# Reading a minibinder's interface with PhnG, mutation by mutation

The starting design is a helical minibinder of 82 residues that lies across strands and a neighbouring helix of its target, PhnG, a protein of the phosphonate C-P lyase system from Betaproteobacteria.

Target sequence: MNDSSPDIELERRRWLAQLARAPRATLECALEAVCDGMPLPAFDWLRAPQTGLAMVRGRIGGTGDPFNVGETTVTRAVLRLKSRDGVGLVGVAYQLGRDKRRAELAALADAMLQSPRWRDAVRERLLAPLARTLDEARRERTESTASTRVDFYTMVRGE

Starting design: SREEIKRLMGELIELMKSGDDIKKAIEVAIEVKRLSHEAGMIKLEELAVFTVAMLQFADGNKIELPEFTKQNTAELEELRNQ

Computed backbone of the complex, before any changes:
Amino acid sequence: MNDSSPDIELERRRWLAQLARAPRATLECALEAVCDGMPLPAFDWLRAPQTGLAMVRGRIGGTGDPFNVGETTVTRAVLRLKSRDGVGLVGVAYQLGRDKRRAELAALADAMLQSPRWRDAVRERLLAPLARTLDEARRERTESTASTRVDFYTMVRGE
Amino acid sequence: SREEIKRLMGELIELMKSGDDIKKAIEVAIEVKRLSHEAGMIKLEELAVFTVAMLQFADGNKIELPEFTKQNTAELEELRNQ
């Protein structure tokens, strides 16, 4: 059963951002560990993995006029769990790039996080390590005198 | 209520078509998700769940909404007409 309270929606926004940045190998290893030798949860596709183009906007330097930065590749996947402990839970992934398996794994992680059966294990084995990695990367950029001009083009979570 | 849900669905459709206020679109999508869950409207709830995630991704990546949301908009229109 999905919890649609405002607090859960905020938490899910955070983990969706983390999952969107997770490398494929990290997702695979973490989810295999969570399942501890059992198969990953069975599911049906609501929207099978699909890669497409999306338009992104930005600004060209000194002129100030807005422009399309260009098109970027986005892969999406939407699934519904069939597993007994997650029947009906919907997992979603939207990610930059074209790795359909990565999107599938991220969508599975999202659905599993919504189930008490897997939630704590996925938090511990996937989300916590990702949060540390993201915090380390953010800290390194902050210590650098490099510009933060690209921050408005990234999915910033945990700040 | 079903009337309130249909009104919010219409508002969400218009917000996604215009692309003018993505934050409001997210808020409305979340409310549609909540109300459809309470009403037992399984197909609408499923669509609302991934509409919220879609809009959050677009917001975070500065993606223009009208074309990006075209499929979800069409599905929402179809469900509203039922």

The binder's third helix supplies most of the interface. Its V49, F50, A53, M54 and F57 rest on the target's strands, while E46 pairs with target R80. Binder I63 and E64, in the following loop, lie along the strand bearing target A54 and M55, and F68 in the fourth helix covers target A54, V74 and Y94.

Every structure and effect described here comes from a computed prediction of the complex, with nothing measured.

## Round 1: F57Y

Would you class F57Y as raising, lowering or preserving affinity? It is predicted to lower it sharply. Binder F57 sits against target V74, Y94, Q95 and L96, a largely nonpolar patch. Tyrosine adds a hydroxyl that may be hard to fit or bury there, but the variant cannot be placed reliably on the target, so this is only an inference. The starting design remains the parent sequence, the best so far and the basis for the next mutation.

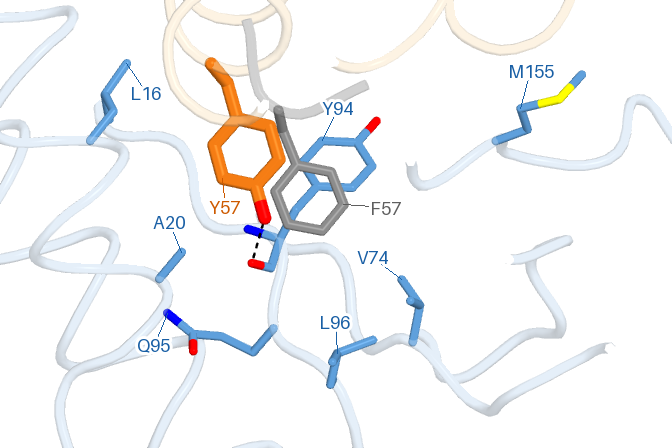
F57Y near target V74, Y94, Q95 and L96, with the old side chain gray, the new one orange and target residues blue. Each close-up shows one of several predicted models, with close polar atoms joined by dashes; the discussion ignores those that don't recur across predictions.

## Round 2: E46Q

Is E46Q likely to strengthen binding? No, the prediction is neutral. Binder E46 forms a salt bridge with target R80 and leans on V90, whereas uncharged glutamine only grazes these two and L46. The bridge therefore seems dispensable, though the parent sequence keeps E46.

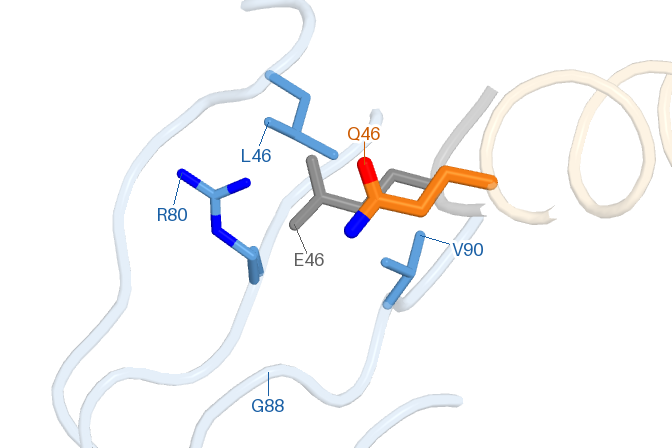
E46Q beside target L46, R80 and V90.

## Round 3: I63W

A colleague suspects that I63W binds more poorly than the parent sequence. Do you agree? The prediction does, by a wide margin. In the binder's loop, I63 rests on target A54. With tryptophan, no dependable arrangement of the complex emerges, perhaps because the large ring crowds the loop away from the strand. I63 stays.

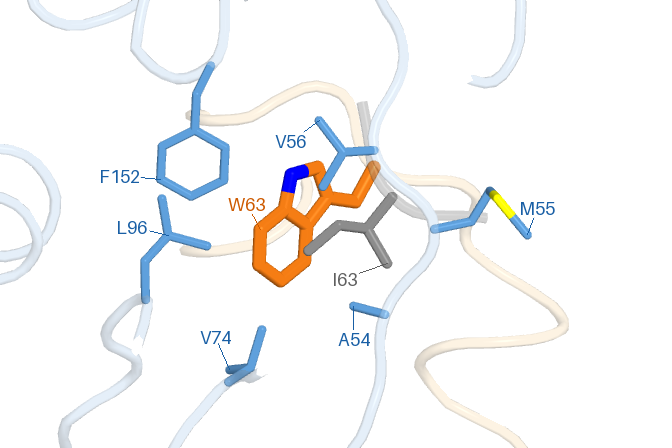
I63W with target A54, M55 and V56.

## Round 4: F57T

Relative to the parent sequence, is F57T a tighter or a looser binder? Neither, as modelled affinity is about the same. Of the ring's target partners, the small threonine keeps only Y94, and the binder shifts. Its I63 moves from target A54 to V56, its F68 leaves target A54 and V74, its N61 gains a hydrogen bond to target R21, and its K23 nears the similarly charged target R13. The new seating may offset the missing ring. The mutation is not kept.

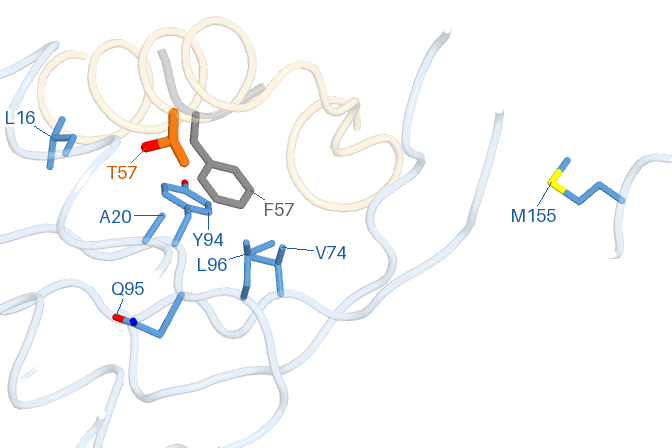
F57T among target V74, Y94, Q95 and L96.

## Round 5: G60D

If you tried G60D, what would you anticipate? Predicted binding improves. Binder G60, at the end of the third helix, has no lasting contact with the target, and aspartate merely brushes target A17. These contacts do not explain the gain, although a negative charge may suit the arginine-rich target helix nearby. G60D joins the parent sequence.

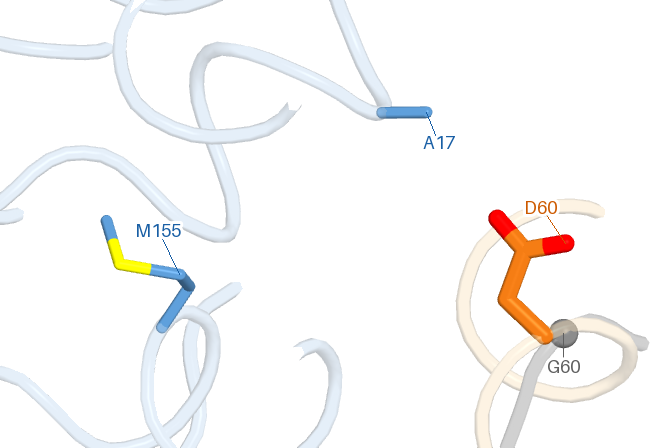
G60D near target A17 and M155.

## Round 6: F57L

Could F57L boost binding? No, it is expected to weaken it greatly. Leucine is still hydrophobic, but it holds only target Y94 and gives up V74, Q95 and L96. Binder F68 also loses target V74, while gaining a backbone hydrogen bond with R76. Poorer coverage of the patch may contribute, yet the smaller threonine is tolerated in round 4, so size alone cannot be the reason. F57 stays.

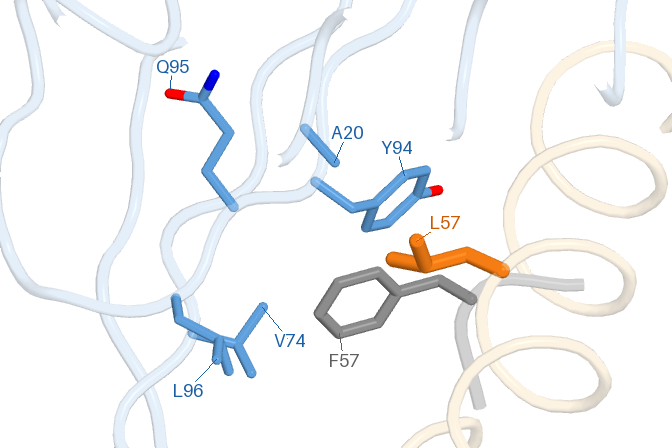
F57L beside target V74, Y94, Q95 and L96.

## Round 7: F50D

Where does F50D belong: among mutations that enhance affinity, reduce it or leave it alone? It is computed to enhance it. In the parent sequence, binder F50 lies against target L46, R47, V78 and V90. Aspartate keeps the V78 contact, forms a salt bridge with R47 and hydrogen-bonds to Y94, while binder A53 also settles against target Y94.

A site that holds an aromatic ring can still offer polar partners, and satisfying them probably outweighs the lost nonpolar contact here. F50D is carried forward alongside G60D.

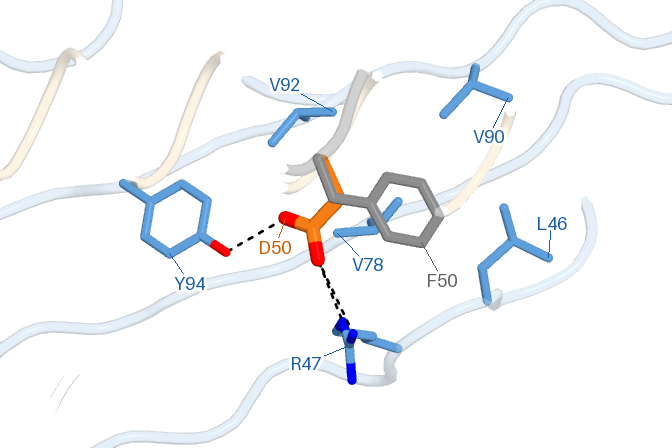
F50D with target L46, R47, V78, V90 and Y94.

## Round 8: Q56F

Is Q56F likely to tighten the complex? No, it is probably neutral, according to the prediction. Glutamine and phenylalanine both rest on target R13 from the third helix. Small adjustments follow, including a backbone hydrogen bond between binder V49 and target R12 and the loss of binder A53's contact with target Y94. The ring itself finds no new partner, and Q56 is retained.

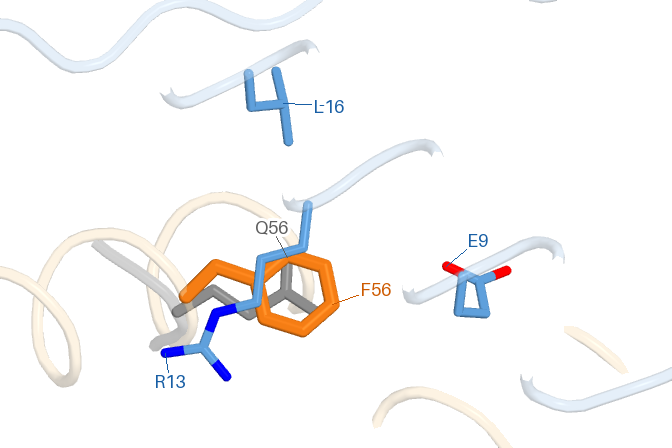
Q56F near target E9, R13 and L16.

## Round 9: F57V

Your colleague thinks F57V binds more weakly than the parent sequence. Is that so? No, predicted binding is comparable. Valine reaches only Y94 of the target patch, and binder E64 stops packing against target M55. This parent sequence evidently tolerates a smaller side chain at position 57 but gains nothing from it, so F57 remains.

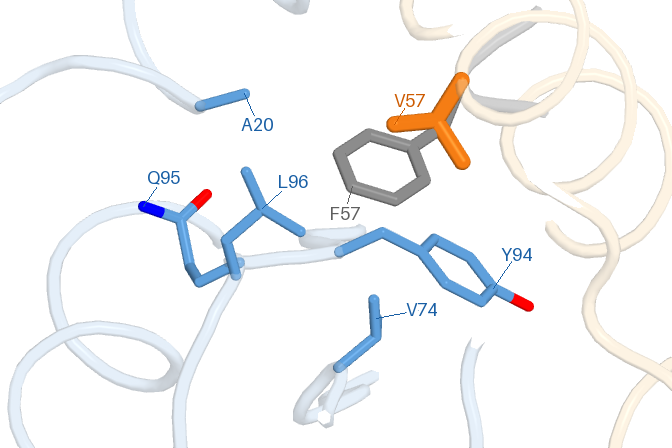
F57V among target V74, Y94, Q95 and L96.

## Round 10: D60K

Does D60K make a tighter or a looser binder? Neither, since computed affinity roughly matches the parent sequence. Binder D60 by now forms a salt bridge with target R13, whereas lysine finds no steady partner. Binder D50 meanwhile packs against target Y94. That reversing the charge costs so little cautions against crediting the gain in round 5 to charge alone. D60 is kept.

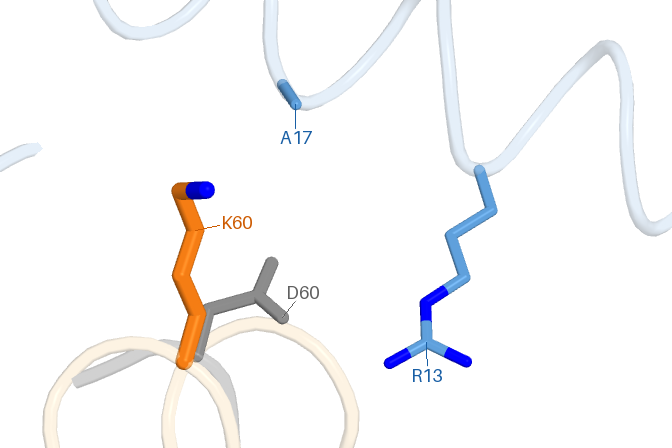
D60K beside target R13 and A17.

## Round 11: Q56W

What would you expect from Q56W? The prediction shows essentially no change. Binder Q56 touches target R13, while tryptophan spreads over E9, R12, R13 and L16. The wider footprint may bring little because this helical surface is mostly charged and offers a ring limited nonpolar burial. Q56 stays.

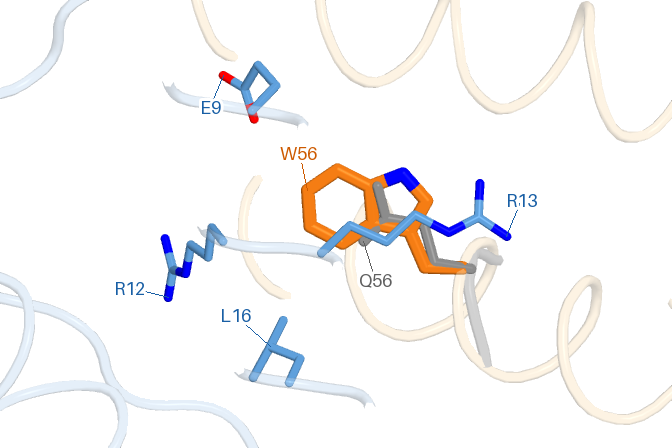
Q56W with target E9, R12, R13 and L16.

## Round 12: D59E

Could D59E raise affinity? No, modelled binding stays level. Both acids form a salt bridge from the third helix to target R13. With the longer glutamate, binder D60 loses its own bridge to that arginine, while binder I26, K33 and V49 gain contacts along the target helix. These changes may cancel, and D59 is retained.

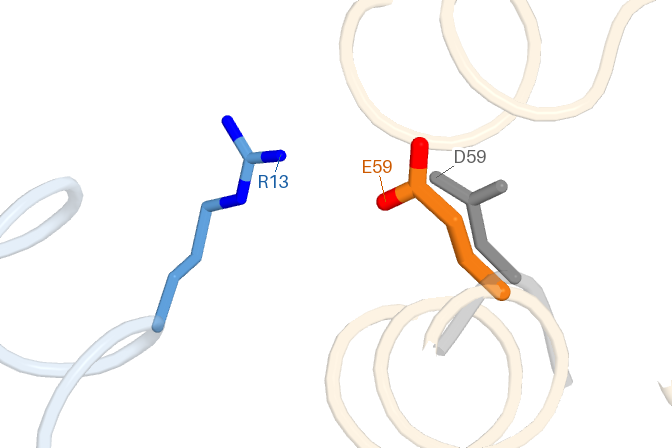
D59E next to target R13.

## Round 13: V49T

Would you call V49T helpful, harmful or neutral for affinity? It is predicted to be neutral. Threonine has nearly the shape of valine and sits on target V90 just as valine does, which suggests that this contact can accept a hydroxyl if the shape is preserved. The parent sequence keeps V49.

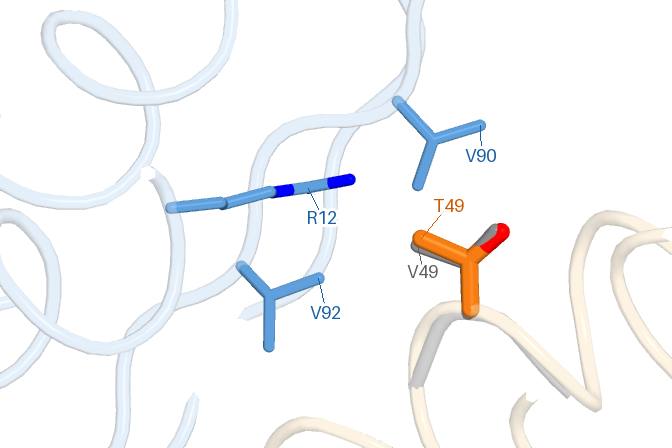
V49T near target R12, V90 and V92.

## Round 14: F57L

Is F57L likely to strengthen binding in the current parent sequence? No, binding is predicted to stay about the same. Leucine again keeps only target Y94. Binder D50 adds a salt bridge with target R76 and packs against Y94, while binder I63 slides from target A54 to V56, and binder E64 and F68 each lose some packing.

The same mutation is very costly in round 6, and the two parent sequences differ only by F50D. The aspartate's polar contacts plausibly make the interface less sensitive to leucine here. F57L is not adopted.

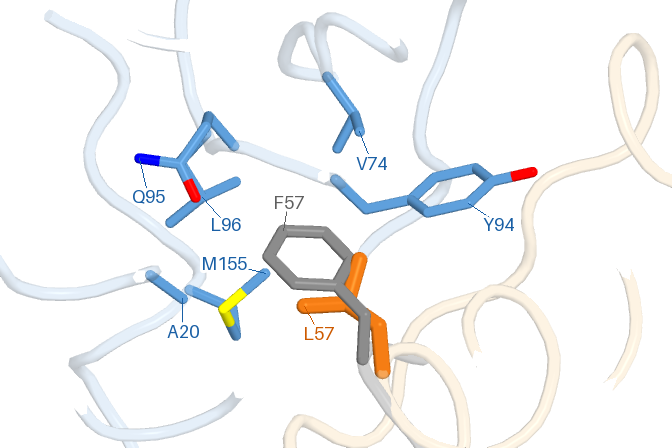
F57L with target A20, V74, Y94, Q95 and L96.

## Round 15: E64Q

Your colleague expects E64Q to weaken binding. Do you share that view? The computed affinity is comparable to that of the parent sequence. In the binder's loop, both residues make a backbone-to-backbone hydrogen bond with target M55 and lie against M55 and R57. Neither interaction requires a negative charge, which probably explains the tolerance. E64 stays.

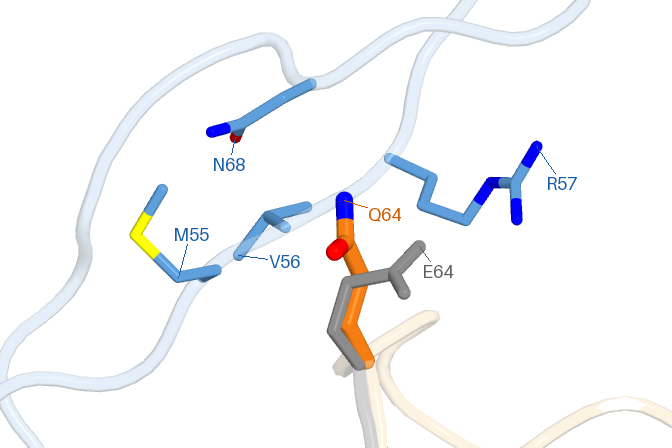
E64Q beside target M55, V56 and R57.

## Round 16: E64H

Is the E64H variant tighter or looser than the parent sequence? It is predicted to be neither. Histidine preserves the backbone bond to target M55 and the packing against M55 and R57, and adds a hydrogen bond to R57. That bond may simply replace one with water. The mutation is not carried forward.

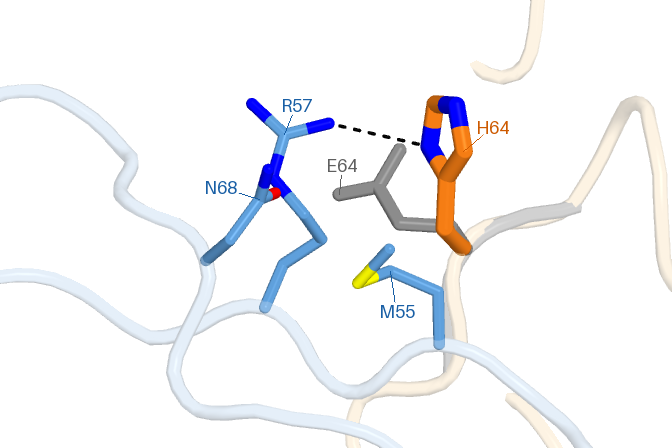
E64H near target M55, R57 and N68.

## The resulting design

The best design carries G60D and F50D, and its predicted binding is far better than that of the starting design, with a confidently modelled interface.

Final sequence: SREEIKRLMGELIELMKSGDDIKKAIEVAIEVKRLSHEAGMIKLEELAVDTVAMLQFADDNKIELPEFTKQNTAELEELRNQ

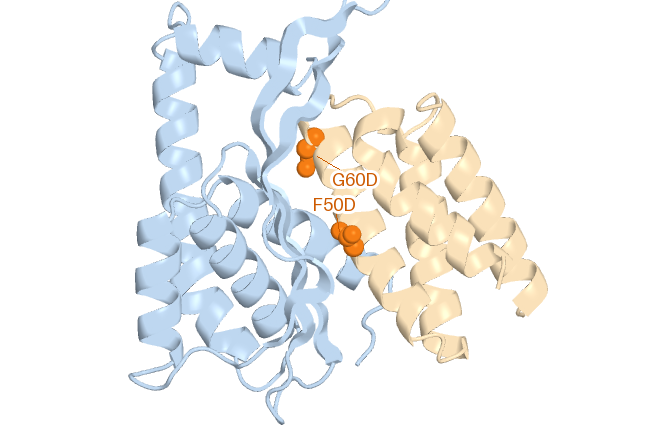
The whole final complex, with the target pale blue, the binder pale orange and the side chains from F50D and G60D as orange spheres.

## What PhnG wants from a binder

The predictions favor a helix that brings both nonpolar and polar side chains to the target's strands. Binder V49, A53, M54, F57 and F68 cover the surface around target V74, V90, V92 and Y94. At binder position 50, aspartate is preferred to phenylalanine, probably because it engages target R47 and Y94. At position 60, aspartate is preferred to glycine, though lysine does about as well once D50 is present.

Around this core, the binder's acids meet target arginines, but removing the charge at position 46 or 64 changes little. Position 64 holds target M55 through its backbone with every side chain tried, and aromatic rings at position 56 bring no predicted benefit.

The predictions argue against tryptophan in place of binder I63 and tyrosine in place of F57. Smaller residues at position 57 are tolerated in some settings, but leucine is strongly disfavored without D50, which leaves phenylalanine as the safest choice.